Scientist: The target is an HMA domain-containing protein from unclassified Actinomycetes: MSNTQSLLVEGMTCSHCVNSVTTAVSAVPGVESVEIDLVPDGRSTLTVIGDDALSDETLANAVVGAGYTPVSE

The starting binder is an antibody Fv: VH: QVQLQQSGAELVRPGTSVKVSCKASGYKSGNFSVEWIKQRPGQGLEWIGVIYAANGKANYNEKFRVKATLTADKSSSTAYMQLSSLTSDDSAVYFCARKGFRYWGQGTLVTVSA VL: DIVMTQAAPSVPVTPGESVSISCRSSKSVVQSNGNIDLFWFLQRPGQSPQVLIYRVSNRYSGVPDRFSGSGSGTAFTLRISRVEAEDVGVYYCMQMNDDSGTFGSGTRLEIK

Computed backbone of the complex, before any changes:
């Protein structure tokens, strides 16, 4: 069963930053697709479609592994 | 704070190869991306390419597609650039950079001398 | 291929005054998604480059607000207000996409 999750991410400034996060998150087992709405000077939205067993923590850890900061409201 | 340490200066002969490393310290990251930049003495900057450690793919400036090979080792947070078939035109300082060019290595001088 | 030109190889400035550095691309650098990955860098003598501006007009954290970027399409400007002695060095613009990155020719900022 597929589920849609969103996380906010700080520190992405360009297409290579976006590609770095996208490749890291796409490598997480159970991820089907990844989209990023890049917001300069702000918190960009990472949208993930994948298994309903995927946790926000697993996705946040992948973002940290790429060198960027997941943020909470 | 992330610091990028590049390997030491290289003095090499034409026609050989050299491999430059760029290691992040003070930070645990296996899915990084690294940009590589060339600067000949007294000249400007040239972008070589980018390596994405998460999937092992590299994108290259067409000028460097044959000259350079970019790789990464996720477990050691180290990126590598190999330069092949060296000529005097390859004599330069080579920089690595991460996180949208926010962090830079100190540069590696490569000197190609007969 | 895209060529980035900085028409002025050097610009003299009196401390405290403002200066603008121009950068022009040979083609539009607008990506298919409408984004422009246009950077400005400073390289001080004997140092690695440091990034100042991303995506035309956005300052990286820690960059003084006297640095500002503007432009669109093929023409871009870095403005430095209230120039200080520490601002001397070579300024480069750069455009980037997935398989292309092109630095401008560089503009040396010199104190009179």
């Amino acid at each position: 069963m597929s589920n849609t999750q969103s996380l906010l991410v700080e520190g992405m400034t360009c297409s290579h930053c976006v590609n770095s996060v996208t490749t890291a998150v796409s490598a997480v087992p159970g991820v089907e697709s990844v989209e990023i709405d890049l917001v300069p000077d702000g918190r960009s939205t990472l949208t993930v479609i994948g298994d309903d067993a995927l946790s926000d923590e697993t996705l946040a850890n992948a973002v940290v592994g790429a060198g960027y900061t997941p943020v909470s409201e | 704070q992330v610091q990028l340490q590049q390997s030491g200066a290289e003095l090499v002969r034409p026609g050989t190869s050299v491999k430059v490393s760029c290691k992040a310290s003070g930070y645990k990251s296996g899915n990084f991306s690294v940009e590589w930049i060339k600067q000949r003495p007294g000249q400007g900057l040239e972008w070589i390419g980018v390596i994405y450690a998460a999937n092992g793919k590299a994108n290259y400036n067409e000028k460097f597609r044959v000259k350079a090979t970019l790789t990464a080792d996720k477990s050691s947070s180290t990126a590598y650039m190999q330069l092949s078939s060296l000529t005097s035109d390859d004599s330069a300082v080579y920089f690595c950079a991460r996180k949208g060019f926010r962090y830079w290595g100190q540069g590696t001088l490569v000197t190609v001398s007969a | 291929d895209i060529v980035m030109t900085q028409a002025a190889p050097s610009v003299p400035v009196t401390p405290g005054e403002s200066v603008s550095i121009s950068c022009r691309s040979s083609k539009s650098v607008v990506q298919s998604n409408g984004n422009i990955d246009l950077f400005w860098f400073l390289q001080r003598p004997g140092q690695s480059p440091q990034v100042l501006i991303y995506r035309v007009s956005n300052r990286y954290s820690g960059v003084p607000d006297r640095f500002s970027g503007s432009g669109s399409g093929t023409a871009f400007t870095l403005r430095i207000s209230r120039v200080e002695a520490e601002d001397v060095g070579v300024y480069y613009c750069m455009q980037m996409n997935d398989d292309s990155g092109t630095f401008g020719s560089g503009t040396r900022l010199e104190i009179k």

Where do they meet?

Colleague: Along the target's T13 to A24 stretch, flanked by L38 and P40 and by G65 to Y68. Target residues have no prefix; H: and L: mark the binder's heavy and light chains, each numbered sequentially. All structures and binding outcomes here are computed predictions, not measurements. Each candidate is built on and compared with the template, the best design so far.

Scientist: Is the candidate with H:N31V, H:V34M, H:K99V and L:N35Y a tighter or looser binder?

Colleague: Tighter, as modelled, so it becomes the template. H:V31 gives up backbone hydrogen bonds to S20 and G65 but rests against A24 and G65. H:V99 keeps lysine's Y68 contact and adds G67. L:Y35 reaches L38 and P40, where asparagine had no steady contact; H:34 has none before or after. Better nonpolar packing may help, but no edit can be credited alone.

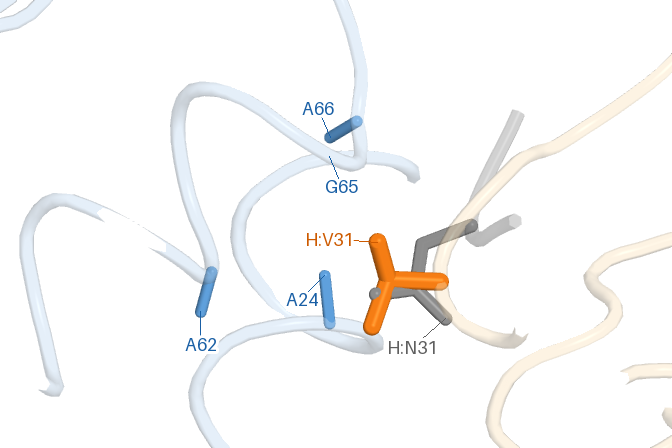
H:N31V beside A24, A62, G65 and A66, with the old side chain gray, the new one orange and target residues blue. The close-ups each come from a single predicted structure, whose polar contacts are dashed; some don't hold up in repeat predictions, and the text doesn't count them.

Scientist: If L:R55G were made, would binding suffer?

Colleague: No, predicted binding improves, and the edit is kept. This CDR-L2 arginine lay against P40, and glycine loses that contact. Hydrogen bonds appear elsewhere: H:S29 to the G65 backbone, L:Y35 to the T13 backbone and L:D99 to N19. Removing a bulky, charged side chain may let the interface settle.

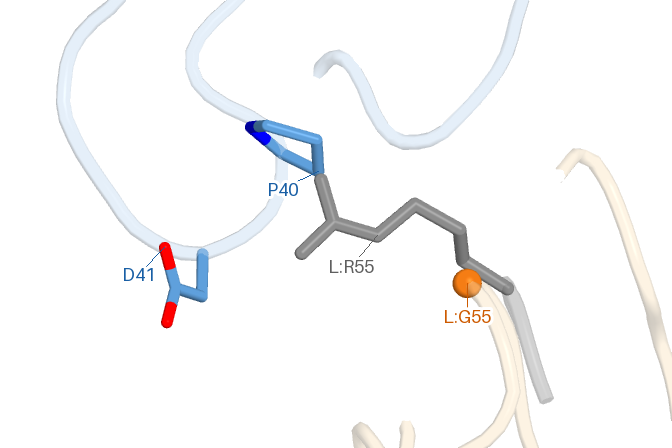
L:R55G near P40 and D41.

Scientist: Is H:N55G a gain, a loss or neutral?

Colleague: A predicted loss, so the template stands. Both residues only graze T23, but H:S29 loses its bond to G65. Glycine may loosen CDR-H2; the local contacts don't explain the result.

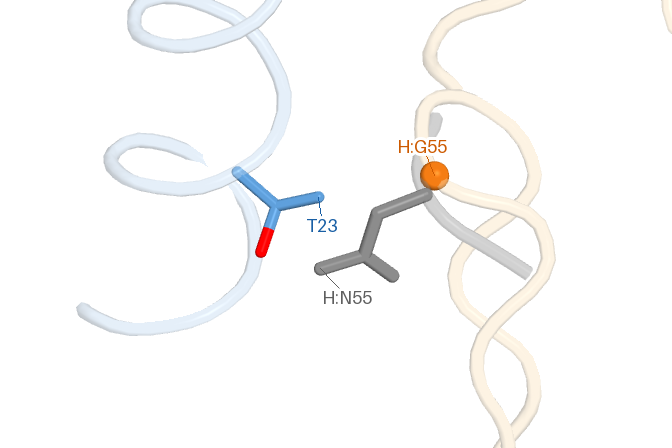
H:N55G beside T23.

Scientist: Does L:G101A make a better binder?

Colleague: Yes, in the prediction, and it joins the template. Neither residue makes steady target contact. Nearby, L:M96 gains C14 and the L:N97 backbone bonds to S15 and H16, while the H:V50 contact with H16 and the L:D99 bond to N19 go. Alanine, less flexible than glycine, may steady CDR-L3.

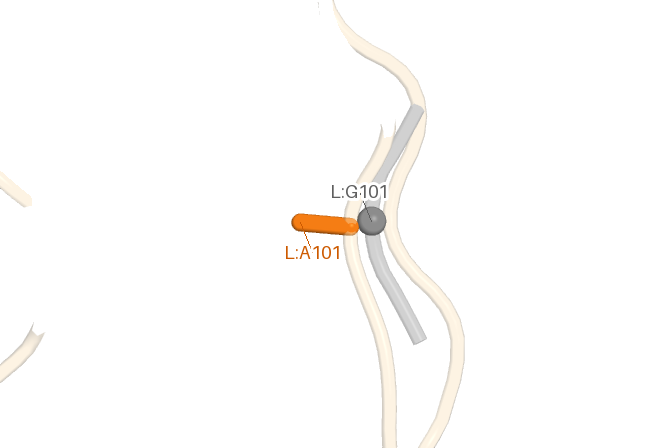
L:G101A, with no target residue close enough to draw.

Scientist: Explain what H:V31P, H:F32G, H:Y52A and L:D37S do together.

Colleague: They greatly impair predicted binding and are dropped. The candidate cannot be placed reliably, so its contacts are unknown. It removes the H:Y52 ring from N19, S20 and T23 and the L:D37 carboxylate from S15, while proline and glycine could reshape CDR-H1 near G65. Any of these might contribute.

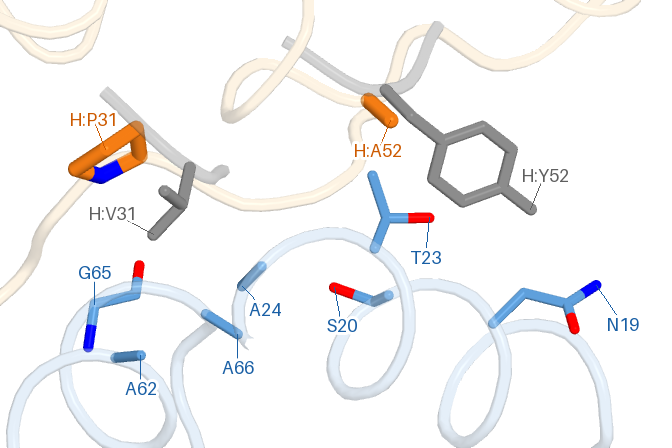
H:Y52A and H:V31P with N19, S20, T23, A24 and G65.

Scientist: What's H:Y52E likely to do?

Colleague: Likely diminish binding sharply, so tyrosine stays. Its ring lies along N19, S20 and T23, and it hydrogen-bonds to N19; glutamate keeps only T23. New contacts with V64 and G65 elsewhere don't compensate. This uncharged helix face seems to suit a broad ring better than a carboxylate.

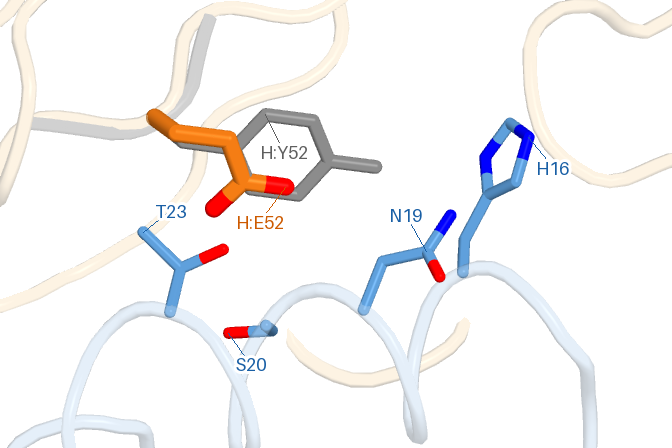
H:Y52E against H16, N19, S20 and T23.

Scientist: Is the H:S33T candidate tighter or looser?

Colleague: Neither; predicted affinity about matches the template, which is retained. Both residues hydrogen-bond to S20, and threonine's extra methyl apparently fits without adding anything.

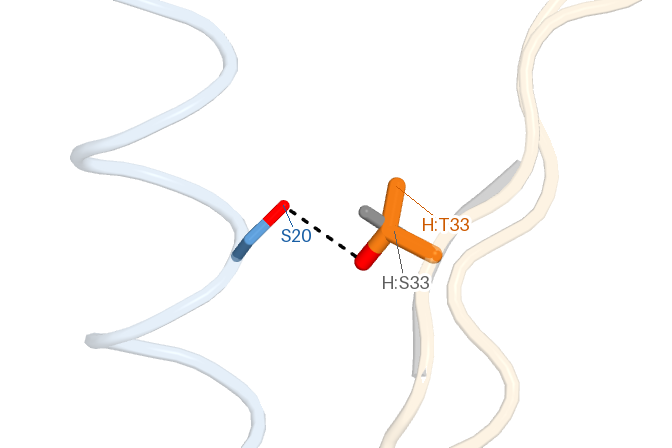
H:S33T beside S20.

Scientist: Would binding suffer with H:S29G, H:E35Q, L:Q31Y and L:D98T?

Colleague: Yes, severely in the prediction, and none is kept. H:G29 loses serine's hydrogen bond and packing with G65, and other heavy-chain contacts shift. H:Q35 still bonds to H16, though without glutamate's charge. L:31 still only brushes S15, and L:98 keeps its backbone bond to N19. The heavy-chain edits are plausible causes, but neither is isolated.

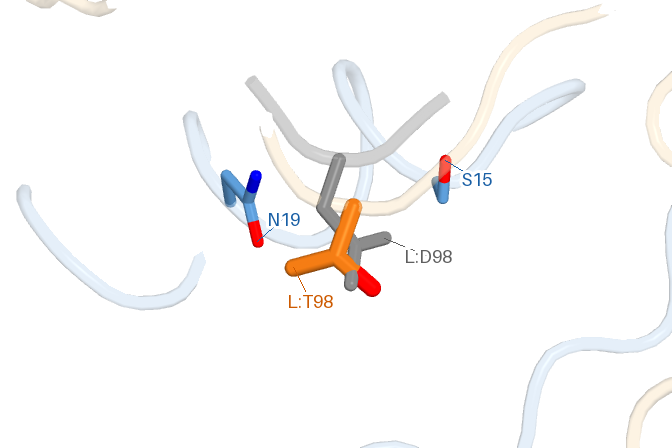
L:D98T near S15 and N19.

Scientist: How would you label L:D99Y: gain, loss or neutral?

Colleague: Neutral, as computed, leaving the template unchanged. Both side chains merely skim H16, which may be why such different chemistry is tolerated.

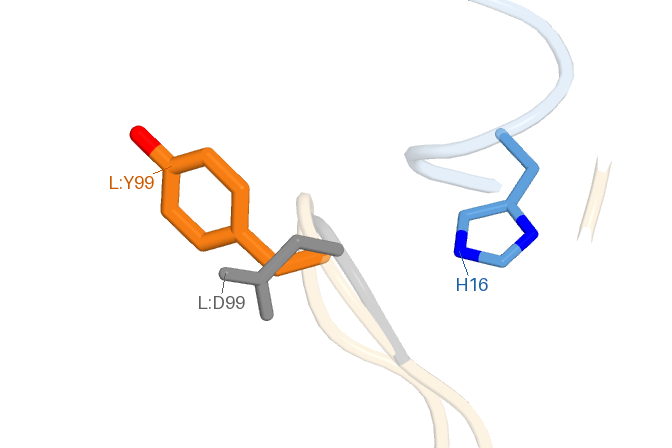
L:D99Y near H16.

Scientist: Do H:G100V, L:Y35L, L:Y60F and L:N97S make a better binder?

Colleague: No, a far worse one by prediction, so they are set aside. H:V100 presses against C14, H16 and C17, where glycine made only glancing contact, and may crowd the site. L:F60 still touches T13 but, lacking the hydroxyl, loses the hydrogen bond. L:L35 keeps L38 and P40, and L:S97 keeps the backbone bonds to S15 and H16. The blame can't be apportioned.

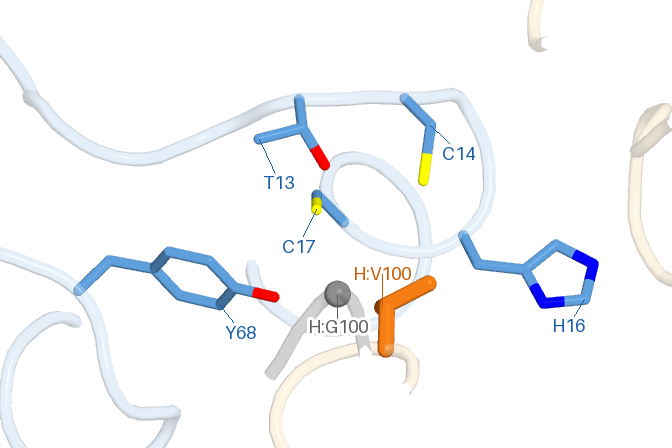
H:G100V among T13, C14, H16, C17 and Y68.

Scientist: Explain what H:F32M does.

Colleague: It impairs modelled binding, so phenylalanine stays. The ring only brushes G65, and methionine has no steady contact. Yet H:S29 loses its G65 bond, H:V31 loses A24 and H:Y52 loses T23, while H:A54 and H:V99 gain contacts. The ring may brace CDR-H1 for its neighbours.

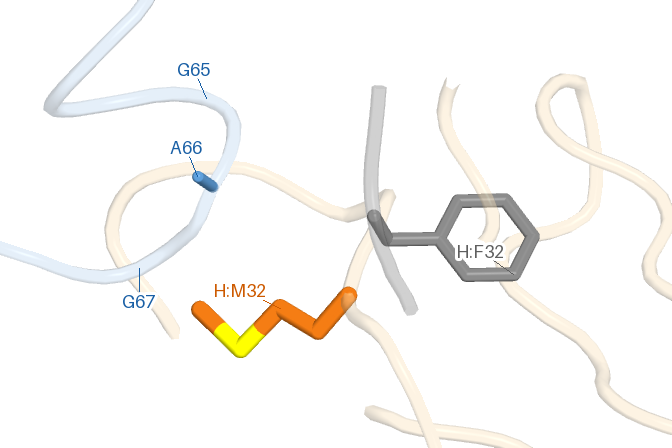
H:F32M near G65, A66 and G67.

Scientist: What's H:E35G likely to do?

Colleague: It is expected to diminish binding greatly, and is discarded. Glycine cannot replace glutamate's hydrogen bond to H16, and no dependable binding arrangement emerges. Losing the side chain probably leaves a cavity beside that histidine.

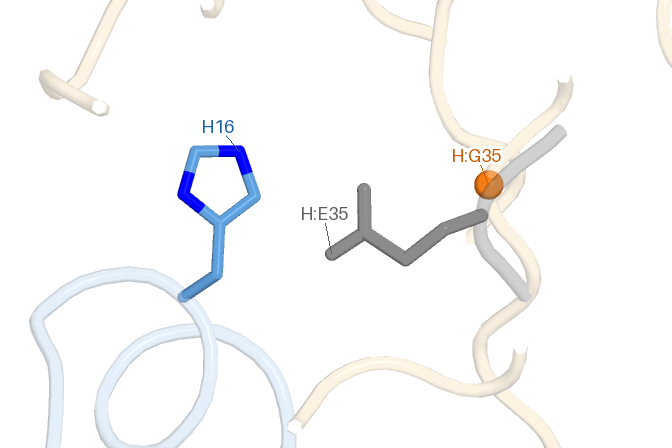
H:E35G beside H16.

Scientist: Tighter or looser with H:S33N, L:D37S, L:F39L and L:Y54M?

Colleague: Far looser, by prediction; the template holds. The original residues engage S20, S15, C14, T13 and P40, so several polar and aromatic contacts are altered at once. The candidate's placement is too uncertain to say which matters most.

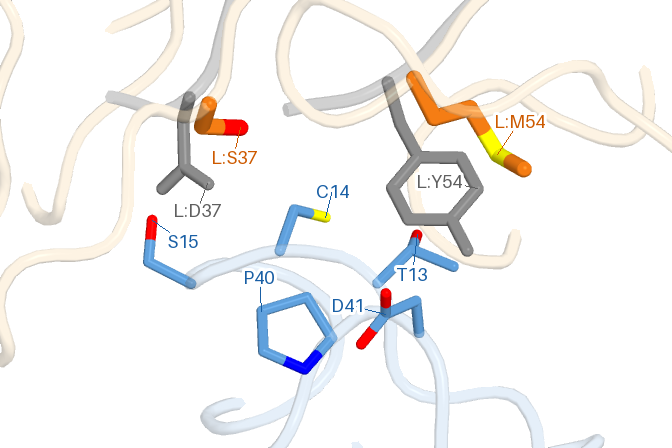
L:Y54M and L:D37S, laid onto the template's pose, with T13, C14, S15, P40 and D41.

Scientist: If H:S33Y were made, would binding suffer?

Colleague: Yes, predicted binding falls steeply, so serine remains. Tyrosine touches H16, S20 and Y68 and bonds to Y68, but the S20 hydrogen bond goes, as do the H:S29 bond to G65 and the H:V99 contact with G67. A space that accepts threonine may be too small for a ring.

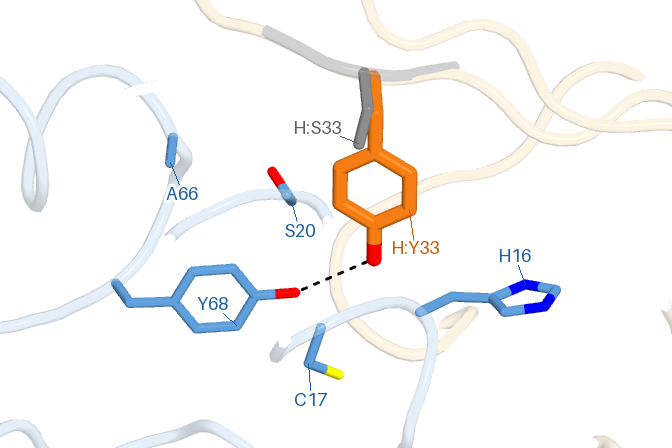
H:S33Y among H16, C17, S20, A66 and Y68.

Scientist: Gain, loss or neutral for H:V99R?

Colleague: A large computed loss, and valine stays. Arginine keeps Y68 and trades packing against G67 for a bond to its backbone, while H:S29 lets go of G65. A long, charged side chain seems to fit this patch poorly, even with a new hydrogen bond.

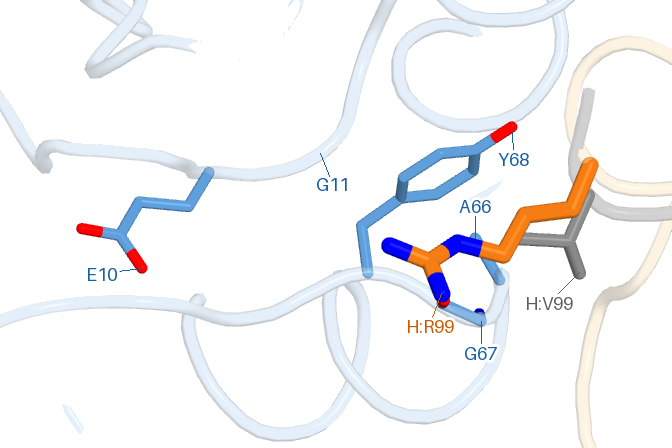
H:V99R with E10, G11, A66, G67 and Y68.

Scientist: Does L:D98N make a better binder?

Colleague: No, it's predicted to be much the same, and isn't adopted. The bond to N19 comes from the binder's backbone and survives, so the side chain's charge appears unimportant.

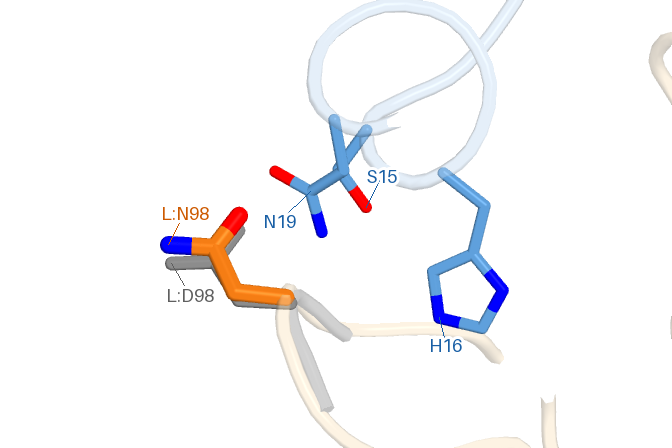
L:D98N near S15, H16 and N19.

Scientist: Explain what L:Y54R does.

Colleague: It strongly impairs predicted binding and is left out. This framework tyrosine lies against T13 and P40 and bonds to the P40 backbone. Arginine keeps T13 and forms a salt bridge with D41, but loses P40, while H:S29 loses G65 and L:Y60 its packing with T13. The charge pair apparently cannot replace the ring's fit.

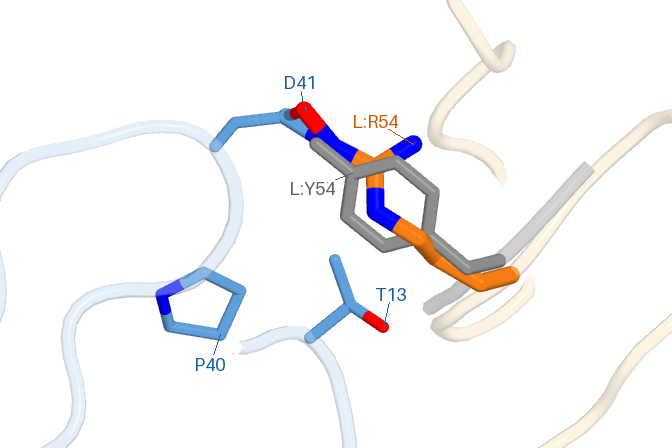
L:Y54R with T13, P40 and D41.

Scientist: Which design is best overall?

Colleague: The one carrying H:N31V, H:V34M, H:K99V, L:N35Y, L:R55G and L:G101A, predicted to bind far better than the start, with a confidently modelled interface: VH: QVQLQQSGAELVRPGTSVKVSCKASGYKSGVFSMEWIKQRPGQGLEWIGVIYAANGKANYNEKFRVKATLTADKSSSTAYMQLSSLTSDDSAVYFCARVGFRYWGQGTLVTVSA VL: DIVMTQAAPSVPVTPGESVSISCRSSKSVVQSNGYIDLFWFLQRPGQSPQVLIYGVSNRYSGVPDRFSGSGSGTAFTLRISRVEAEDVGVYYCMQMNDDSATFGSGTRLEIK

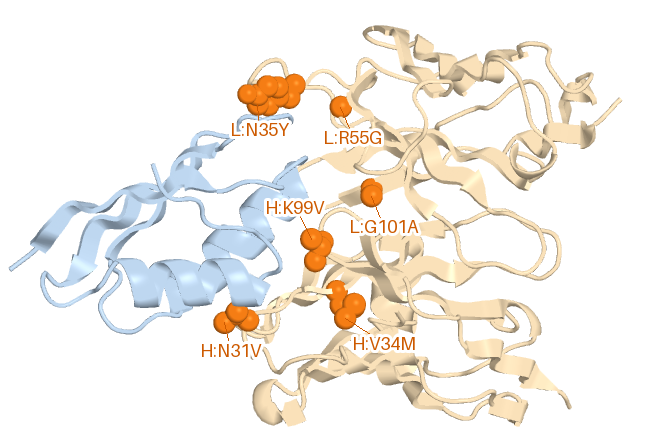
The whole final complex, target pale blue and binder pale orange, with side chains that differ from the start as orange spheres.

Scientist: So what does this target want from a binder?

Colleague: The predictions favor polar partners for the central helix: glutamate at H:35 for H16, a small hydroxyl residue at H:33 for S20, and probably aspartate at L:37 for S15, though that is never changed alone. They favor tyrosines at H:52, along N19 to T23, and at L:54, against T13 and P40. At G65 to Y68 they prefer compact, nonpolar H:V99, with H:S29 holding the G65 backbone, a bond many poorer candidates lose.

Behind the contacts they favor H:F32, H:N55, L:G55 and L:A101, while L:98 and L:99 tolerate some change. They argue against bulk at H:33, stripping the side chain from H:35, and putting charge at H:52, H:99 or L:54, even when it brings a new hydrogen bond or salt bridge.